# Design review: a minibinder against bleomycin resistance protein

The target was bleomycin resistance protein from Pseudomonadota.

Target sequence: MEFNALYPEFLVRDLAQSLRFYSDTLGFKVEYVRPEEQFAFLSLQGAQLMLLQDNANTHSKTGDLDYPRGRGVNFSIRVPLLAPIEAALAGMGHPLRIPVRESWHRDGNRFHGEKQLWVMDPDGYLLRFVQSLGISGV

Starting binder sequence: SDDDDEEREKLLRRIRRVLRRIVKALDDDDDEEIRELAENLLENLDDKGRRLVRRVFVRAFQKIARRFGVEPAEKLSEIFEDALKEVARRQ

Co-folded model of the target and the binder:
Amino acid sequence: MEFNALYPEFLVRDLAQSLRFYSDTLGFKVEYVRPEEQFAFLSLQGAQLMLLQDNANTHSKTGDLDYPRGRGVNFSIRVPLLAPIEAALAGMGHPLRIPVRESWHRDGNRFHGEKQLWVMDPDGYLLRFVQSLGISGV
Amino acid sequence: SDDDDEEREKLLRRIRRVLRRIVKALDDDDDEEIRELAENLLENLDDKGRRLVRRVFVRAFQKIARRFGVEPAEKLSEIFEDALKEVARRQ
Repeated sequence: MEFNALYPEFLVRDLAQSLRFYSDTLGFKVEYVRPEEQFAFLSLQGAQLMLLQDNANTHSKTGDLDYPRGRGVNFSIRVPLLAPIEAALAGMGHPLRIPVRESWHRDGNRFHGEKQLWVMDPDGYLLRFVQSLGISGV
Repeated sequence: SDDDDEEREKLLRRIRRVLRRIVKALDDDDDEEIRELAENLLENLDDKGRRLVRRVFVRAFQKIARRFGVEPAEKLSEIFEDALKEVARRQ
């Protein structure tokens, strides 16, 4: 496996719960785990992230981690298709942060379209899944 | 337990086998075969088994989208969700 230049680590309260969310619902691949450290390395469509269950001794804590965690940042992840993620979240009753919306962005003489699905994970980290809709207005 | 792990592994092998048949049916544009394969797989499973099927299929749909394009993969996702609803209705 080749590591990206950037792969964030999410400190989570319950690694098993987070793994069910990221792997079972969102379709992330678990590349490897270190169970003795309560750690997992995940990937989806080239994006990479780490999950680490924190405790009192976790040195990477930058302060109190009150819900929602990850305040002030969010993570955009491009995927080919939002539909199965949307359906899986709906099937488990997990709400979206905002309704799926479509937007078109001018790029010179053309418009690039995309759909976004915004969802908070169990600890409140905001994920933004992005599906390209191609180009229009040529 | 060892029995639970063995049953889960058997189910995973079946899910992967059915998924390969679904991909072949998608390549043949045979929506009815896809629906039948999905319903057959889901009908004989409890809720835990159906969640495992969804786990495998959600990941696979992204790969299918890259291989066959967005439209075929969206069709496959819709057929799968309809199969889930149909099997739930029969219970």

None of these binders was made or assayed; all structures and binding outcomes are computed predictions.

## Round 1: Q62I

Binder Q62, on helix 3, lay against target Q45, P80 and L81 and hydrogen-bonded to the L81 backbone. With Q62I, the binder was predicted to bind far worse than the starting design. No reliable pose emerged. Isoleucine's side chain cannot form that hydrogen bond, which probably contributed.

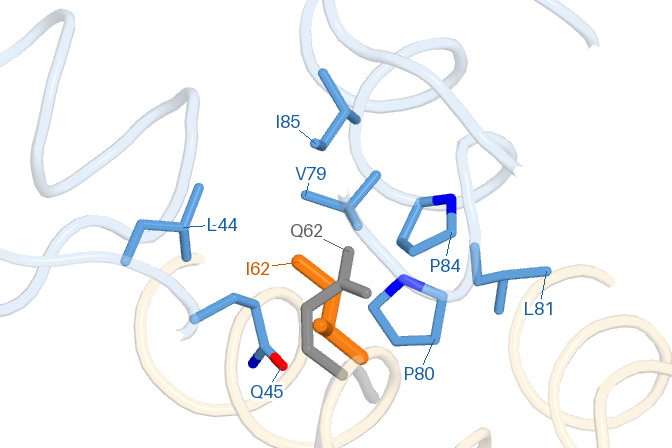
Q62I near target Q45, P80 and L81, with the old side chain gray, the new one orange and target residues blue. Here and below, any dashes link polar atoms that lie close in one sampled model; the text goes by what most predictions agree on, which may be fewer bonds.

## Round 2: E74Y

Binder E74, on helix 4, rested against target L81. Relative to the current lead, still the starting design, E74Y made the predicted interaction far weaker. The binder could not be placed with confidence, perhaps because the site disfavored a bulky ring or needed the negative charge.

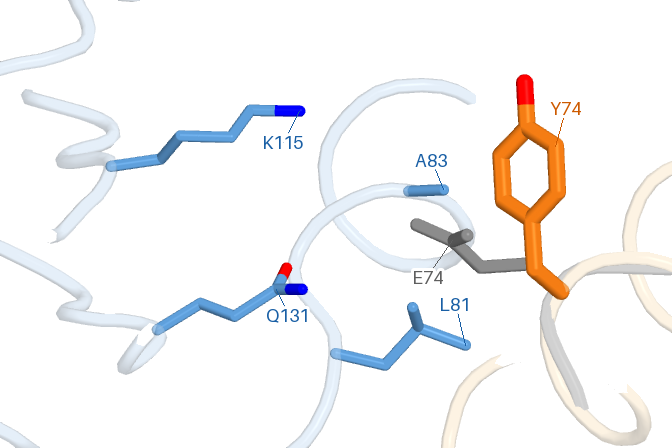
E74Y beside target L81, A83, K115 and Q131.

## Round 3: E74M

E74M replaced the same glutamate beside target L81 with a flexible, nonpolar side chain. The computed binding verdict: greatly worsened. The pose was again uncertain. Methionine and tyrosine both remove the carboxylate, suggesting that charge or polarity mattered, although contact with L81 does not explain why.

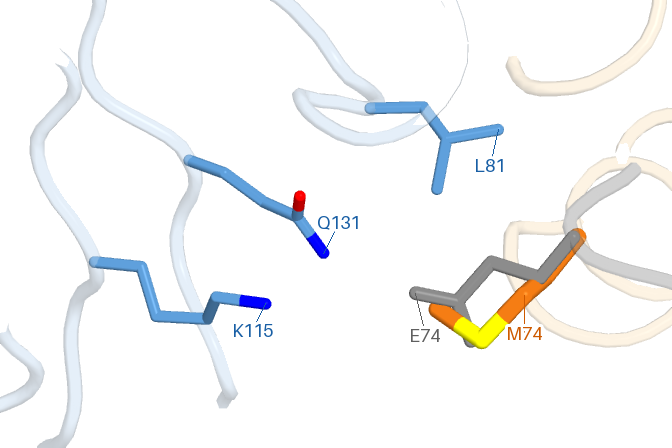
E74M beside target L81, K115 and Q131.

## Round 4: R59L

Binder R59, on helix 3, hydrogen-bonded to the backbone of target G27 and F28. Against the current lead, the R59L variant lost heavily on predicted affinity. It had no dependable pose, plausibly because leucine offers that loop no side-chain hydrogen-bond donor.

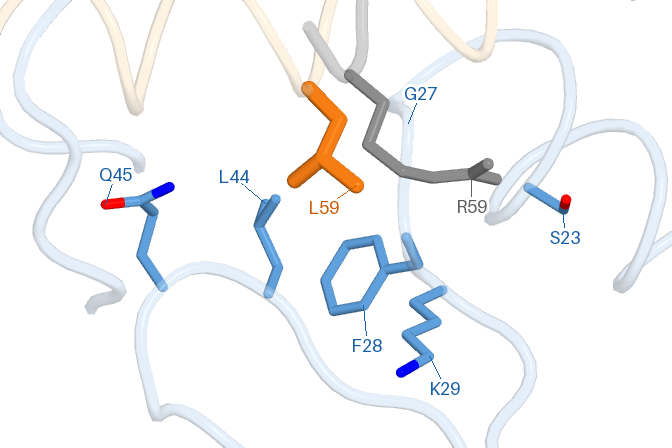
R59L near target G27, F28 and K29.

## Round 5: R66H/E74W

Binder R66, on helix 3, hydrogen-bonded to target Q45 and touched P80, while binder E74 met target L81. With R66H/E74W, binding was expected to be far worse. No convincing complex was found. The result matched the other losses of E74, but the two mutations' effects could not be separated.

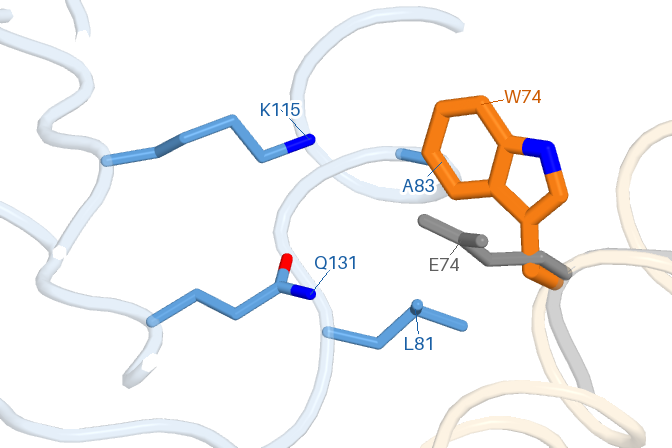
E74W, overlaid on the earlier design's pose, near target L81, A83, K115 and Q131.

## Round 6: R54K

Binder R54, on helix 3, leaned on target A88. Relative to the current lead, R54K made the modelled interaction weaker. K54 held no lasting contact, and binder R59 lost its hydrogen bond to target G27 while gaining contact with K29. Since the charge was preserved, arginine's reach or flat guanidinium group probably mattered.

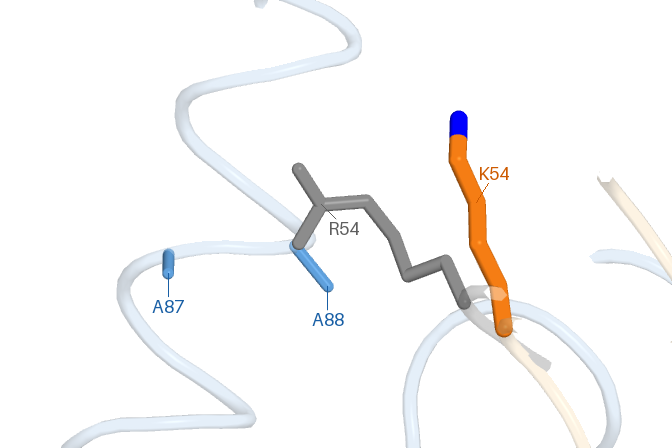
R54K beside target A87 and A88.

## Round 7: R55A

Binder R55, on helix 3, touched target D24 and formed a salt bridge with it. The predicted binding verdict for R55A: improved. A55 still touched D24, while binder R51 and R59 gained contacts with target M92 and K29, respectively. A small side chain may have let the helix settle better, outweighing the lost salt bridge. This variant became the current lead.

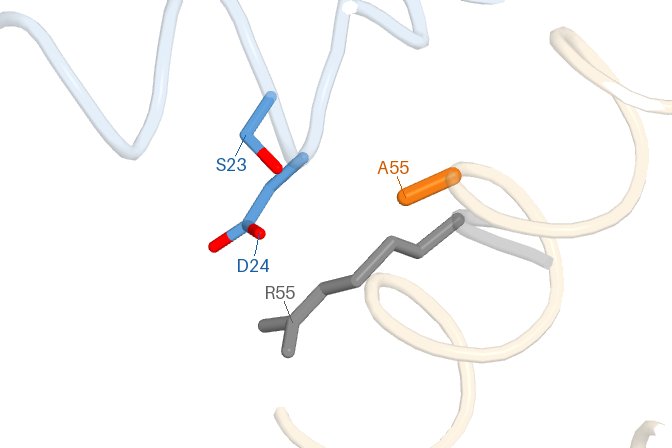
R55A beside target S23 and D24.

## Round 8: A55K/R66E

Binder A55 touched target D24, and binder R66 hydrogen-bonded to target Q45 and lay against P80. Against the current lead, the A55K/R66E variant lost on predicted affinity. K55 reached target S23 and D24, E66 only grazed Q45 and P80, and binder R51 left target M92. Renewed bulk at position 55 may have unsettled the helix, though either mutation could have contributed.

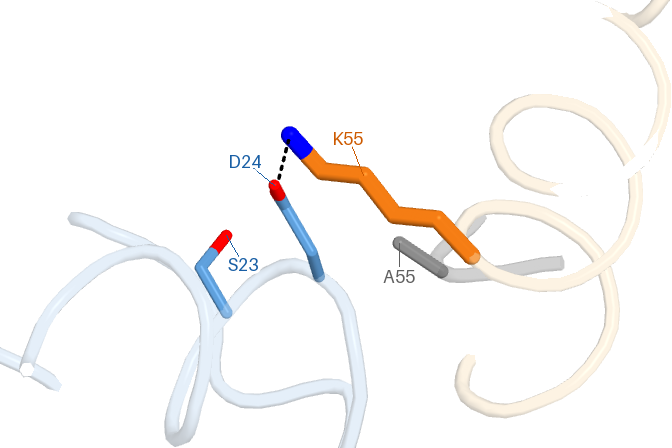
A55K beside target S23 and D24.

## Round 9: V58M/V70M

Binder V58, on helix 3, sat against target P84; V70, on helix 4, only brushed target P80, L81 and Q131. With V58M/V70M, the binder was predicted to bind far worse than the current lead.

M58 spread across target L26, G27, P84, I85 and A88, and M70 engaged L81 and Q131. Binder S77 gained contact with target P84, but binder R51 swapped target M92 for a salt bridge with D24, and binder A55 and R59 lost their packing against D24 and G27, respectively. The longer side chains may have displaced the binder.

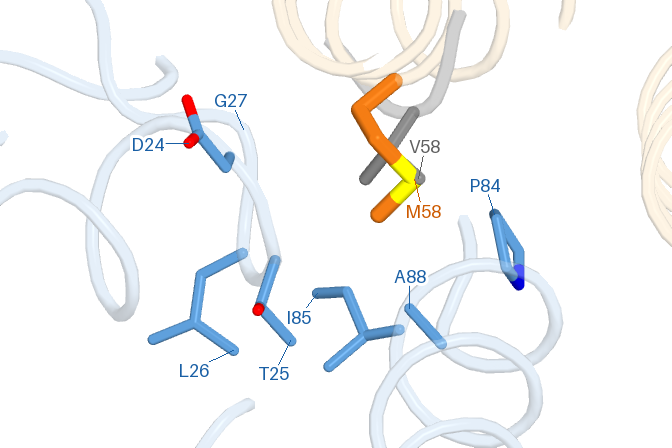
V58M among target L26, G27, P84, I85 and A88.

## Round 10: F61L/S77H

Binder F61, on helix 3, contacted target P84, while S77, on helix 4, scarcely reached target A83 and P84. Relative to the current lead, F61L/S77H made the computed interaction stronger.

L61 kept the P84 contact, and H77 settled against A83 and P84. Binder R54 gained a hydrogen bond to the backbone of target A87, which binder E81 no longer touched. Shrinking one side chain and enlarging the other may have improved the fit around P84, though neither was tried alone. Both joined R55A in the current lead.

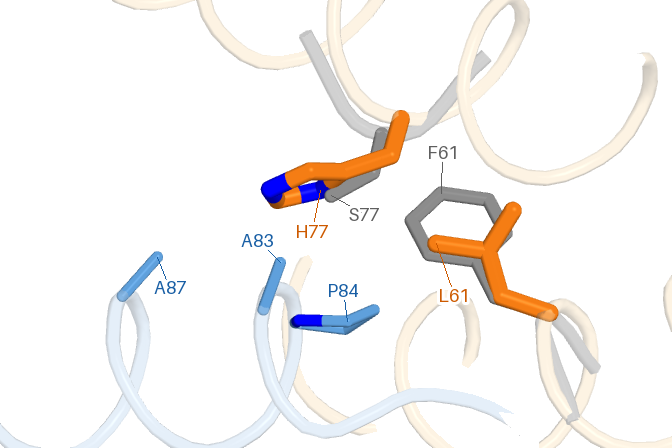
F61L/S77H around target A83, P84 and A87.

## Round 11: A73P

Binder A73, on helix 4, made only glancing contact with target L81. The predicted binding verdict for A73P: much worse than the current lead. No trustworthy pose was obtained. Proline lacks a backbone NH and probably distorted the helix carrying E74 and H77.

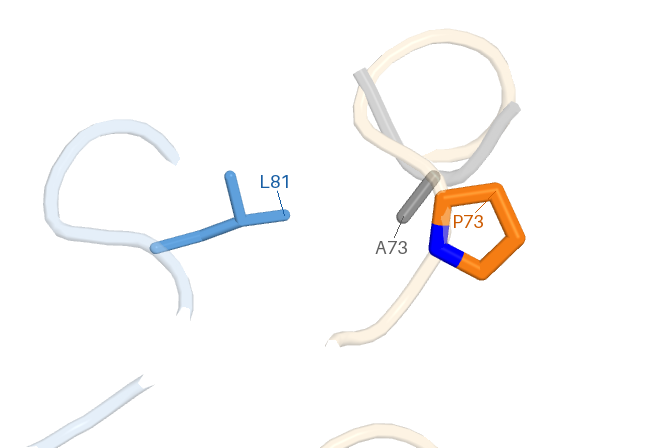
A73P, overlaid on the earlier design's pose, near target L81.

## Round 12: R50V

Binder R50, on helix 3, had no persistent target contact. Against the current lead, the R50V variant roughly tied on predicted affinity. V50 also stayed clear of the target, which likely explains the tolerance, although binder R54 lost its hydrogen bond to target A87. The mutation was not kept.

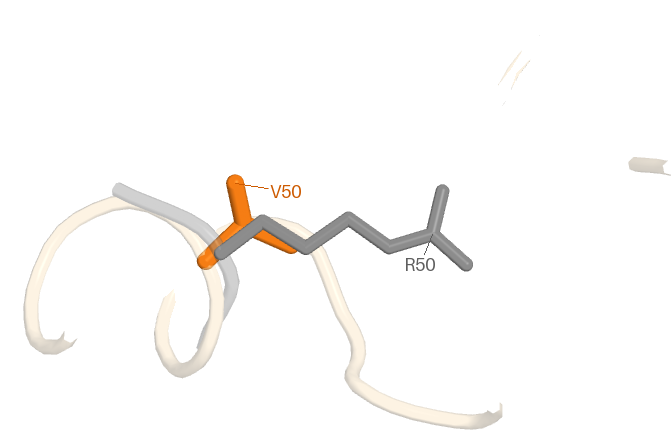
R50V, with no target residue near enough to draw.

## Round 13: V58M

In the current lead, binder V58 nestled against target P84 and I85. With V58M alone, binding was expected to be far worse. M58 additionally reached target T25, L26, G27 and A88, but binder R8 lost its salt bridge to target D24, R51 its contact with M92, and R54 its hydrogen bond to A87. As in round 9, methionine seemed to act as a wedge, adding local contacts at the expense of others.

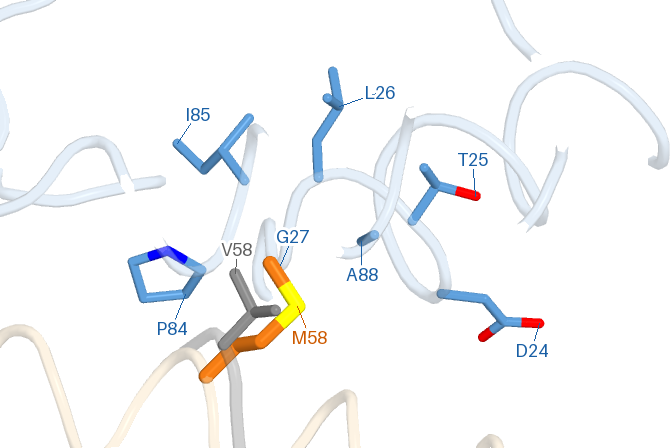
V58M among target T25, L26, G27, P84, I85 and A88.

## Round 14: R66L

Binder R66 still hydrogen-bonded to target Q45 and rested on P80. Relative to the current lead, R66L made the predicted interaction stronger. L66 gave up the hydrogen bond and retained P80. A nonpolar side chain probably suited the proline ring, while the polar bond may have been worth little in competition with water. R66L was carried forward.

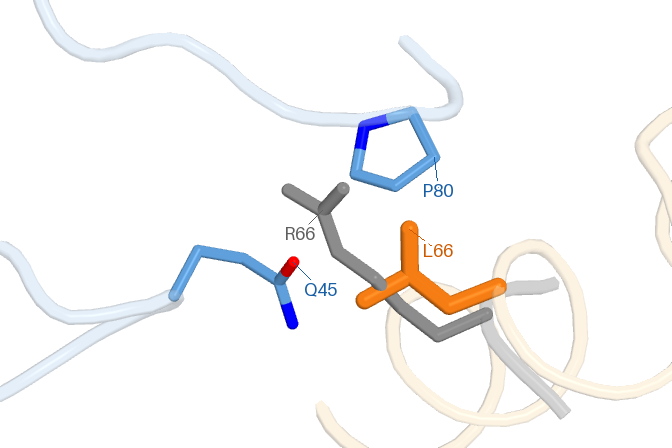
R66L beside target Q45 and P80.

## Round 15: H77W

Binder H77 lay against target A83 and P84. The computed binding verdict for H77W: far worse than the current lead. W77 also reached target A87, but binder R54 lost its hydrogen bond there, and binder R51 and V58 lost contact with target M92 and L26, respectively. The larger ring probably pushed helix 3 out of position.

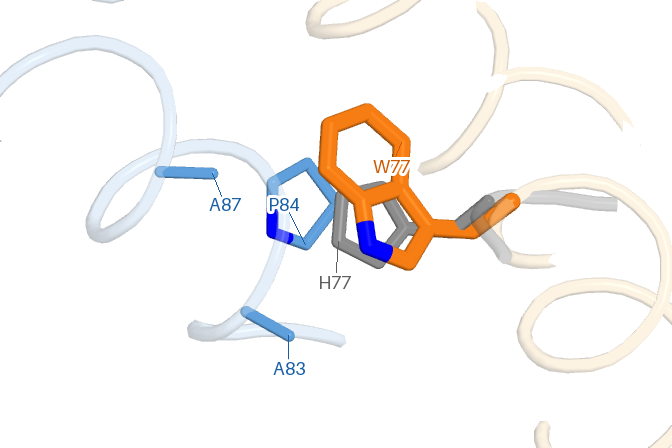
H77W beside target A83, P84 and A87.

## Round 16: A55K

Binder A55 sat against target D24 and T25. Against the current lead, the A55K variant lost by a wide margin on predicted affinity. K55 formed a salt bridge with D24, but binder R8 lost its own. Binder R51 also left target M92, and R54 lost its hydrogen bond to target A87. Together with rounds 7 and 8, this suggested that small size mattered more here than charge pairing.

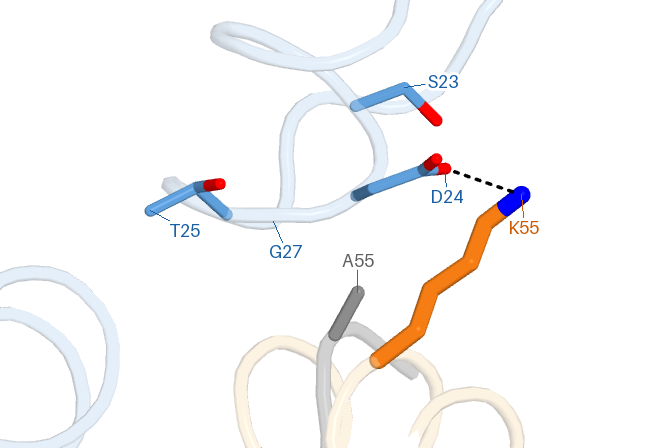
A55K near target S23, D24, T25 and G27.

## The final design and what the target wants

The best design, R55A/F61L/R66L/S77H, came from round 14. It was predicted to bind far better than the starting design, with a confidently modelled interface.

Final binder sequence: SDDDDEEREKLLRRIRRVLRRIVKALDDDDDEEIRELAENLLENLDDKGRRLVRAVFVRALQKIALRFGVEPAEKLHEIFEDALKEVARRQ

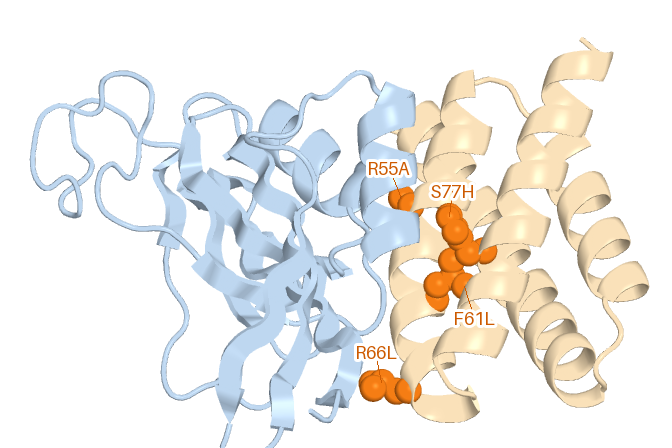
The final complex, with the target pale blue, the binder pale orange and side chains that differ from the start as orange spheres.

The predictions favor a binder whose helix 3 lays modest nonpolar side chains on the target: A55 against D24 and T25, V58 against L26, P84 and I85, L61 against P84, and A65 and L66 against P80. On helix 4, they favor glutamate at 74 beside target L81 and histidine at 77 against target A83 and P84, although H77's benefit was seen only together with L61.

They also favor long polar side chains that reach the target's backbone: binder R54 to A87, R59 to G27 and F28, and Q62 to L81. Binder R8 paired with target D24 and binder R51 touched target M92, though neither arginine was mutated.

The predictions disfavor replacing those backbone-bonding residues or E74, and they penalize long basic side chains at 55, methionine at 58, proline at 73 and tryptophan at 77. An added contact or salt bridge appears to be a poor trade when the larger side chain disturbs the fit elsewhere.